# A nanobody interface with the alpha subunit of phenylalanyl-tRNA synthetase

## The starting interface

The starting design was a nanobody (VHH) modelled against phenylalanyl-tRNA synthetase subunit alpha from Flavobacteriaceae, possibly a single domain of that protein. All structures and outcomes were computed, with designs judged by interface score and none measured experimentally.

Target sequence: MRKDIDIPEVTDVHIAIVREWNTEYEWFDWYAYVINERKLPIEMVMVVSKGSDGQRKTATMRHAFPVVGPRDSQKVELIQAEVLEFDNQFDLSFFCEGKLYDKSFRFPKGSVTEKTIGKLPLLEAKGAMAQ

Starting nanobody: QVQLQESGGGLVQPGGSLRLSCAASGRTIDIYSNSWFRQAPGKEREFVAVAFYGFGATFYADSVQGRFTVSRDDAKNTVYLQMNSLKPEDTAVYYCAIRLDDDDEDTEYYWGQGTQVTVSA

In silico complex, binder last:
Amino acid sequence: MRKDIDIPEVTDVHIAIVREWNTEYEWFDWYAYVINERKLPIEMVMVVSKGSDGQRKTATMRHAFPVVGPRDSQKVELIQAEVLEFDNQFDLSFFCEGKLYDKSFRFPKGSVTEKTIGKLPLLEAKGAMAQ
Amino acid sequence: QVQLQESGGGLVQPGGSLRLSCAASGRTIDIYSNSWFRQAPGKEREFVAVAFYGFGATFYADSVQGRFTVSRDDAKNTVYLQMNSLKPEDTAVYYCAIRLDDDDEDTEYYWGQGTQVTVSA
Repeated sequence: MRKDIDIPEVTDVHIAIVREWNTEYEWFDWYAYVINERKLPIEMVMVVSKGSDGQRKTATMRHAFPVVGPRDSQKVELIQAEVLEFDNQFDLSFFCEGKLYDKSFRFPKGSVTEKTIGKLPLLEAKGAMAQ
Repeated sequence: QVQLQESGGGLVQPGGSLRLSCAASGRTIDIYSNSWFRQAPGKEREFVAVAFYGFGATFYADSVQGRFTVSRDDAKNTVYLQMNSLKPEDTAVYYCAIRLDDDDEDTEYYWGQGTQVTVSA
């Protein structure tokens, strides 16, 4: 029975870790973002984040947003630099056109550094898109 | 592995009620969400309802909003879909699905085999 039901594939919606300049403290911070490249709003957006290094785990963080507009983005949470050395998973759920979508996005440990980031859609700051 | 068993389907008159049950057996699991889908003959399977337990949130398709309610009984490891004010267009096979809250790279759903609901005069 597992193969006879299709959950819609998530397309044009991304999780990214973004390197942003903090003008107040004059340093860079890392933030998780949802990026909606779809032409329609995504609604009831739910993000769960967790990290693990095989022994230690981060606290599970939950974030909900009523809507992320068409071709727009949403800052989700600050990511401490230490956490980037963990395997990080972001579970994303949302509705679009009355359909439920969900997907797990991952950032392998050590994969997000200032040397590995690049241009992102809909954002001026550079970052890494989840795989 | 988790196995799901739906029950509570059947034939009911328009305006009637049914309560579908979905019993999970096997191991205790951390559940990300419990969903209900339905499929009428010749149509695509469509979303009916979902509960996201970590958020304390439930959502319903517009066609069932206000008539259907999801709930659960943790002691029995069972989730429910209460269906009130049933209409002929609610006739379908109803499927229970559970998505696990785990660290796996792939999202996995566990599906029941379905239970038939028929709403007919």

Residues are numbered sequentially along each chain. The nanobody lay across the target's β-strands, with Phe52, Phe55 and Phe59 of CDR2 covering a hydrophobic patch around target Met46, Val48 and Phe95. CDR3 met a charged region that included target Lys50, Asp91 and Asp102, while framework Phe37 and Trp111 rested on target Ile7. In each round, a script made swaps in the nanobody that was best so far, termed the parent.

## CDR3 and its neighbouring loops

Round 1 combined D30S in CDR1 with D102T, D104S and E105T in CDR3, and was far inferior by the score. Binder Asp102 had made a backbone hydrogen bond to target Gln89, and Glu105 had lain against target Arg106. The variant, stripped of four negative charges, had no reliable pose, so no single swap could be blamed.

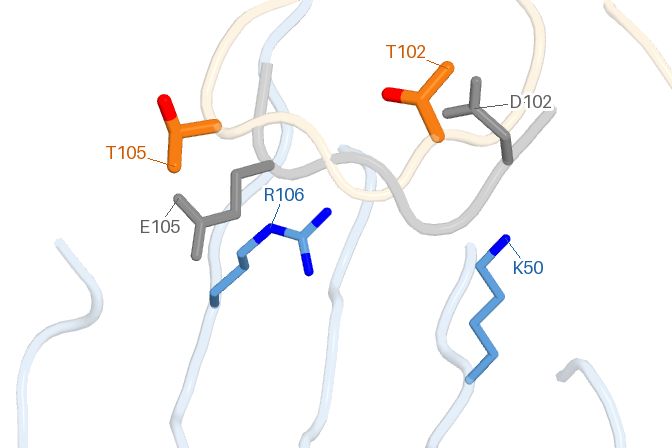
E105T and D102T near target Lys50 and Arg106, with old side chains gray, new ones orange and target residues blue. The close-ups each come from a single predicted structure, whose polar contacts are dashed; a bond that most other predictions lack is treated as absent in the text.

In round 2, F52Y and G54S in CDR2, with Y109E in CDR3, proved far inferior, and the pose became uncertain. Binder Tyr109 had packed against target Ile7 and hydrogen-bonded to target Asp102. Glutamate there may have both uncovered the isoleucine and repelled the aspartate.

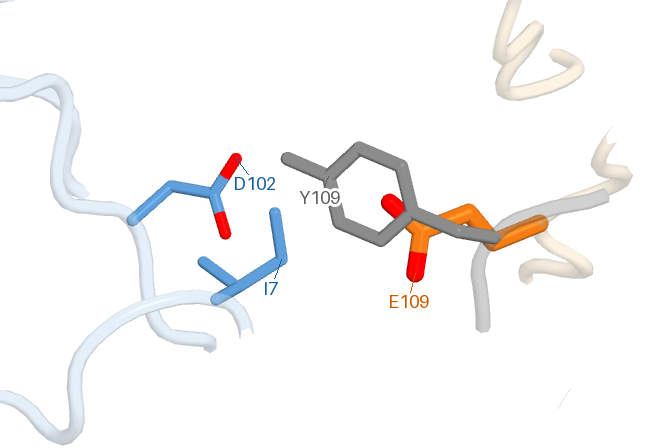
Y109E near target Ile7 and Asp102, with the variant laid onto the parent's pose.

Round 3 made E105Q alone, which scored about level with the parent and was not kept. Glutamate had packed against target Arg106, whereas glutamine only grazed Arg106 and Gln89. The charge at this CDR3 position therefore appeared dispensable.

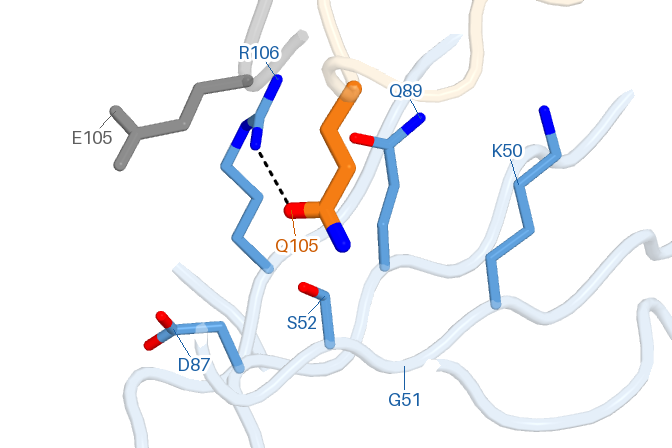
E105Q near target Lys50, Gln89 and Arg106, with the parent laid onto the new pose.

Round 4 introduced G54R, D104S and Y109R, giving a far inferior design that could not be placed with confidence. Binder Gly54 had skimmed target Arg62, so arginine may have brought like charges together. Tyr109 also lost the ring that had covered target Ile7.

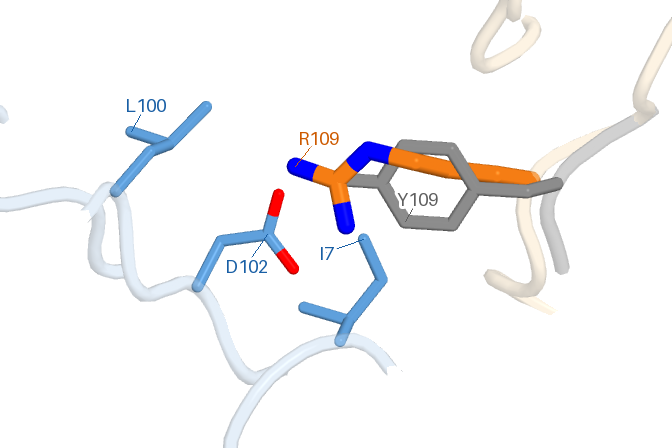
Y109R near target Ile7, Leu100 and Asp102, with the variant laid onto the parent's pose.

Y32G, F52I and R99Q, one swap in each CDR, made round 5 far inferior by the score. Binder Tyr32 had hydrogen-bonded to target Ser93, and Arg99 had formed salt bridges with target Asp91 and Asp102. Glycine offered no side chain and glutamine no charge, and no dependable pose emerged.

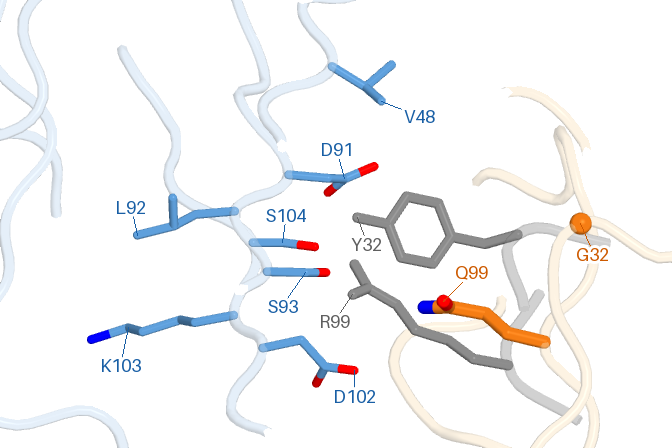
R99Q and Y32G near target Asp91, Ser93 and Asp102, with the variant laid onto the parent's pose.

Round 6 brought together Y32W, R99N, D101N and D103N and was likewise far inferior, with an unresolved pose. The swaps removed the binder's Tyr32 hydroxyl, its Arg99 charge and the Asp101 carboxylate that had paired with target Lys50. Neutral amides may have been poor substitutes on so charged a surface.

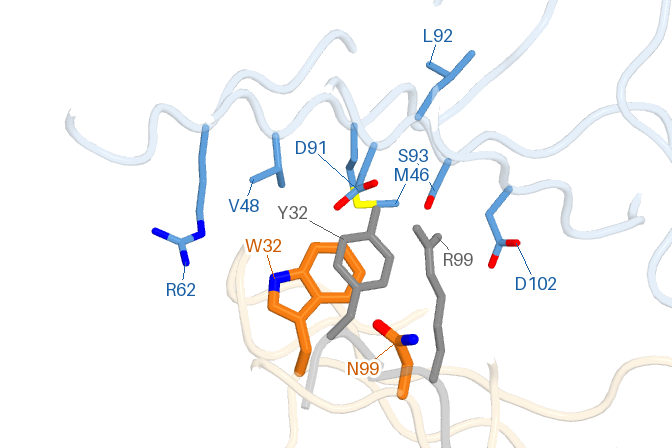
Y32W and R99N near target Asp91, Ser93 and Asp102, with the variant laid onto the parent's pose.

## The charged edge of the sheet

Round 7 made the single CDR3 swap D102S, which was superior by the score and became the parent. The backbone hydrogen bond at this position moved from target Gln89 to Lys50. Binder Tyr32 gained packing on target Val48, and Asp101 gained a salt bridge with target Arg62. A small neutral residue may have let this acidic loop settle more comfortably.

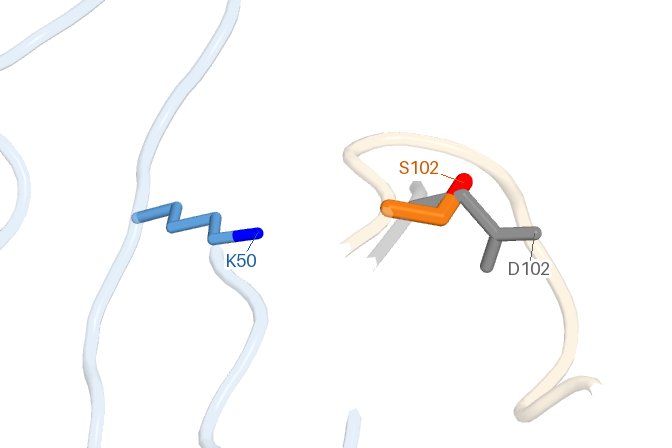
D102S beside target Lys50.

In round 8, R99L, S102T and D103H gave a far inferior result and no trustworthy pose. Leucine could not reproduce the salt bridges from binder Arg99 to the target's aspartates. Histidine removed the charge of Asp103, which in this parent paired with target Lys50 and Lys57.

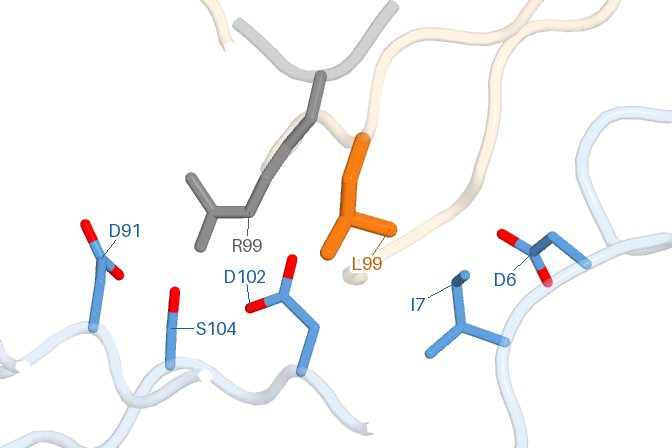
R99L near target Asp91, Asp102 and Ser104, with the variant laid onto the parent's pose.

Round 9 placed D101R, D106E and Y109W in CDR3 and scored as far inferior. Binder Arg101 paired with target Asp91 and hydrogen-bonded to the Gln89 backbone, but gave up the aspartate's salt bridges to Lys50 and Arg62. Trp109 kept the tyrosine's packing without its hydrogen bond, and position 106 remained peripheral. Packing on target Ile5, Val48 and Leu100 was also lost elsewhere, so the new salt bridge apparently did not compensate.

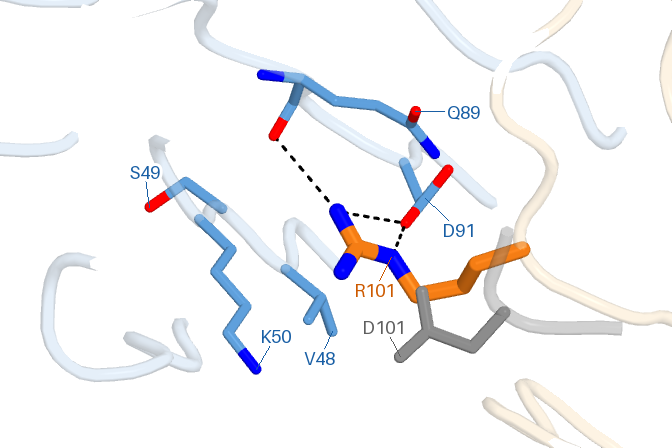
D101R near target Lys50, Gln89 and Asp91, with the parent laid onto the new pose.

Round 10 joined S33F in CDR1 to E105P and T107V in CDR3, and the far superior result became the parent. Binder Ser33 had made no lasting contact, whereas phenylalanine reached target Leu100 and Asp102. Pro105 and Val107 exchanged hydrogen bonds for packing on target Arg106 and Ser104, respectively. The added nonpolar contact plausibly outweighed losses elsewhere, including the salt bridge to target Arg62, although no swap was isolated.

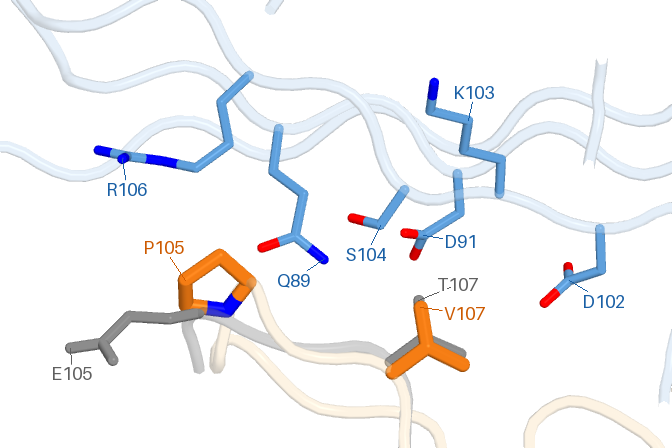
E105P and T107V near target Ser104 and Arg106.

## CDR2 and the interface rim

With F52G, F59I, R99K and D103Q, round 11 was far inferior, and its placement was uncertain. Two binder rings that had covered target Met46 were gone, as was the charge facing target Lys50 and Lys57. Lysine preserved the positive charge at position 99, but its adequacy could not be judged amid these losses.

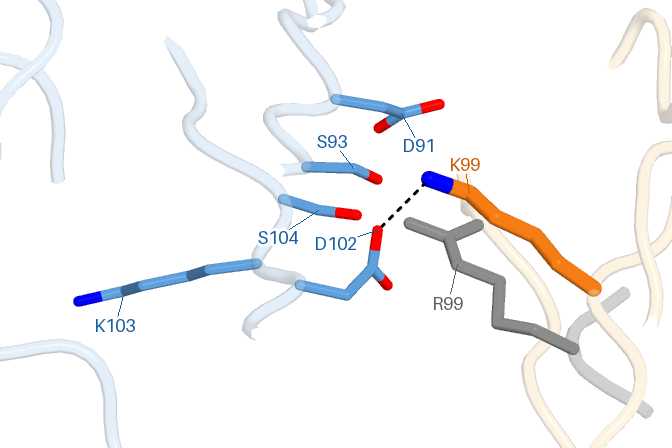
R99K near target Asp91, Ser93 and Asp102.

The CDR2 swap A57V in round 12 left the score essentially unchanged and was not retained. Alanine and valine both only brushed target Met46, suggesting that a little extra bulk had nothing to fill.

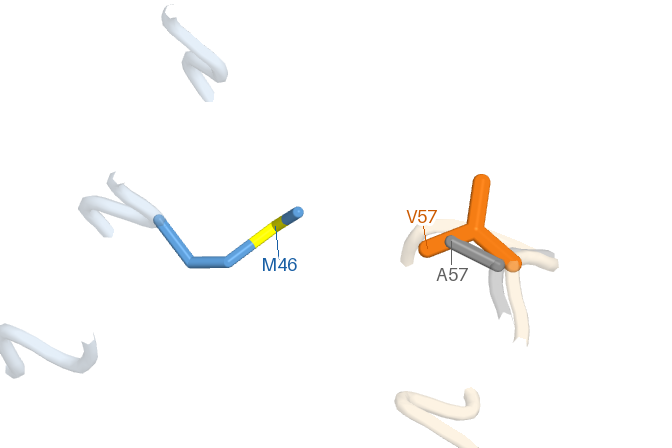
A57V beside target Met46.

Round 13 combined I29S and N34S in CDR1 with D104T and E108Y in CDR3; it was superior by the score and became the parent. Binder Thr104 made a backbone hydrogen bond to target Gln89, which aspartate had only grazed. Tyr108 packed against target Met1, where glutamate had found no steady partner, and framework Phe37 gained contact with target Asp6. Neither CDR1 position engaged the target before or after, so the contacts pointed to CDR3 without separating the swaps.

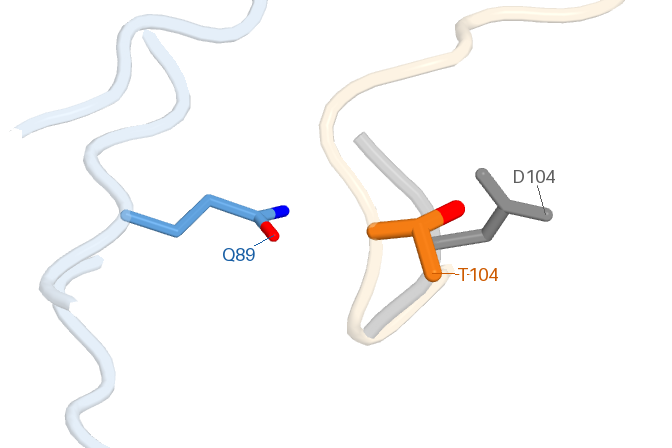
D104T beside target Gln89.

## The hydrophobic face of the sheet

Round 14 altered CDR2 with V50L, F55S and F59Y, yielding a far inferior design without a credible pose. Binder Phe55 had spanned target Met46, Val48 and Arg62 through Ala64, a surface too broad for serine. The larger residues at positions 50 and 59 may also have crowded target Phe95.

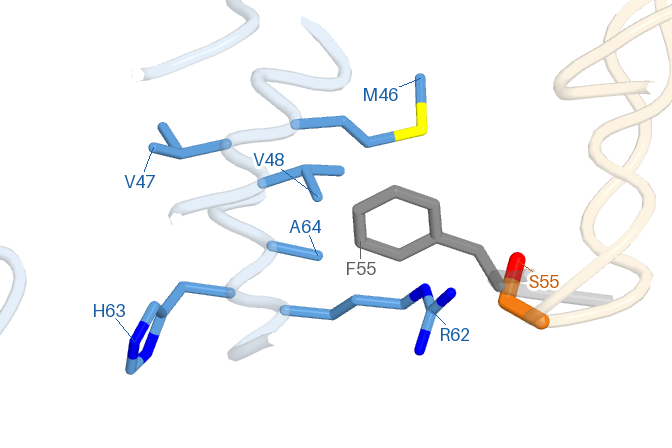
F55S near target Met46, Val48 and Arg62, with the variant laid onto the parent's pose.

Y32F, F52R and R99E in round 15 were far inferior by the score, and the pose was again indeterminate. The binder lost its hydroxyl partner for target Ser93, gained a charge beside Met46 and presented an acid to Asp91 and Asp102. Any of these could have contributed.

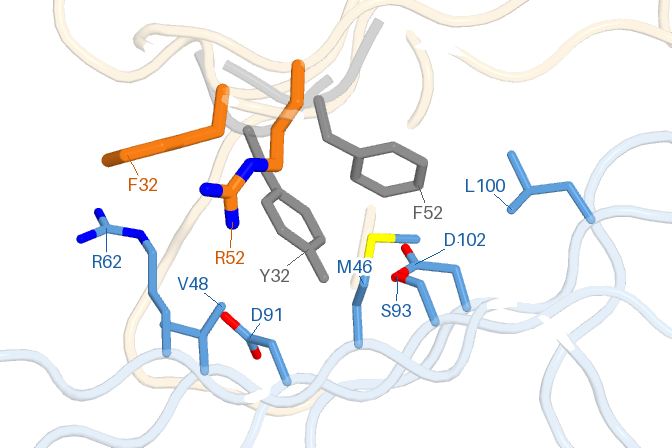
Y32F and F52R near target Met46, Asp91 and Ser93, with the variant laid onto the parent's pose.

Round 16 carried F52Y, F55R, T104I and Y109V and was far inferior, with no settled pose. Arginine replaced a binder ring next to target Arg62, risking repulsion. Valine was probably too short to cover target Ile7 as Tyr109 had, and could not hydrogen-bond to target Asp102.

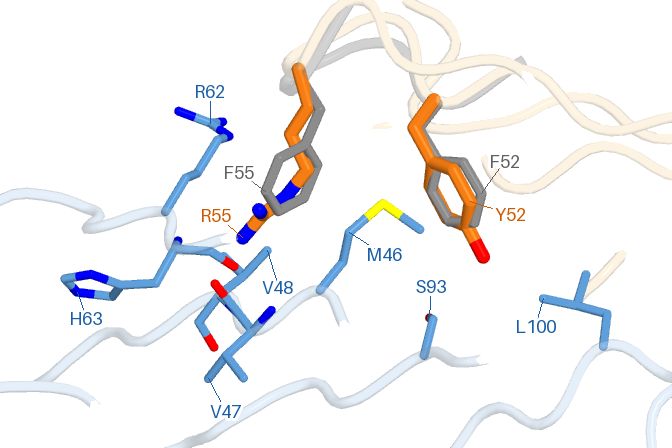
F55R and F52Y near target Met46, Val48 and Arg62, with the variant laid onto the parent's pose.

Round 17 made F52L alone, and the design was far inferior by the score. Binder Phe52 had packed on target Met46 and Ser93; with leucine, the complex could no longer be modelled confidently. Hydrophobicity alone thus seemed insufficient, and the ring's flat shape probably mattered.

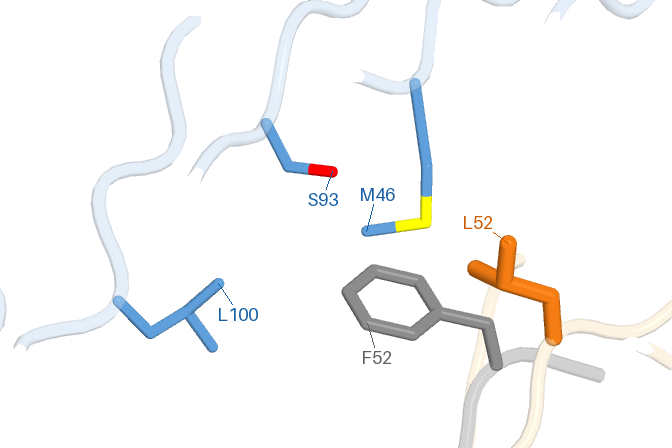
F52L near target Met46, Ser93 and Leu100.

In round 18, F52A, F59G and Y109L produced a far inferior design with no reliable placement. The swaps removed binder rings from target Met46, Phe95 and Ile7, and the smaller replacements presumably left those surfaces poorly covered.

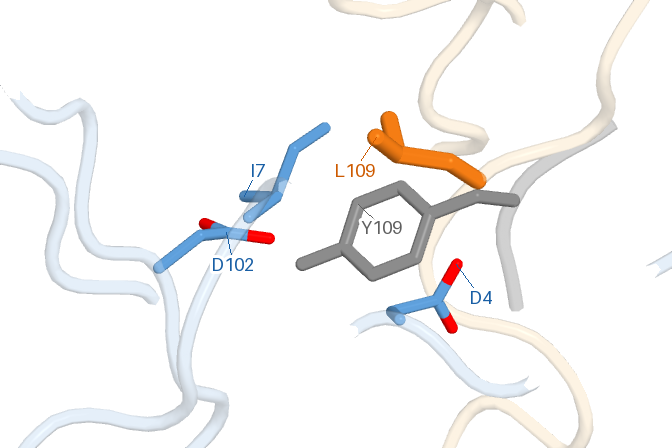
Y109L near target Asp4, Ile7 and Asp102, with the variant laid onto the parent's pose.

## The final complex

The best design came from round 13 and carried I29S, S33F, N34S, D102S, D104T, E105P, T107V and E108Y. It was far superior to the start by the score, and its interface was predicted with confidence.

Final nanobody: QVQLQESGGGLVQPGGSLRLSCAASGRTSDIYFSSWFRQAPGKEREFVAVAFYGFGATFYADSVQGRFTVSRDDAKNTVYLQMNSLKPEDTAVYYCAIRLDSDTPDVYYYWGQGTQVTVSA

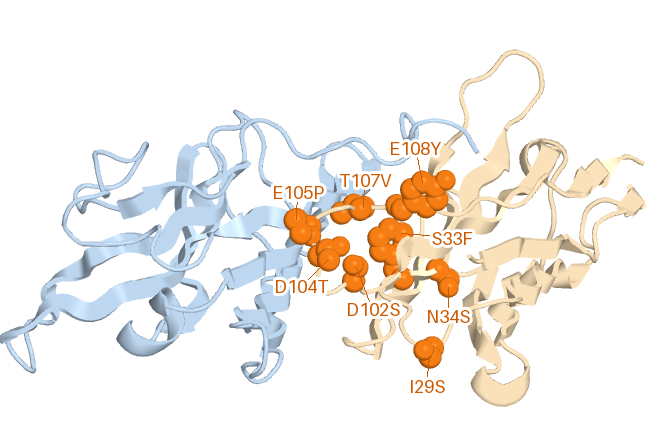
The final complex, with the target pale blue, the binder pale orange and side chains differing from the start as orange spheres.

The predictions favored binder phenylalanines at 52, 55 and 59 over the target's Met46 patch, with the clearest evidence for Phe52. The best design also placed Phe33 against target Ile7 and Leu100, and Tyr32 and Tyr109 where they could pack while hydrogen-bonding to target Ser93 and Asp102, respectively.

In CDR3, the models favored Arg99 facing target Asp91 and Asp102, and aspartates at 101 and 103 facing target Lys50 and, for the latter, Lys57. Neutral residues suited the rest of the contact: serine at 102 and, as parts of combined swaps, Thr104, Pro105, Val107 and Tyr108. The predictions argued against shrinking or charging the central aromatic residues and against removing or reversing the paired charges, although most of that evidence came from several swaps made together.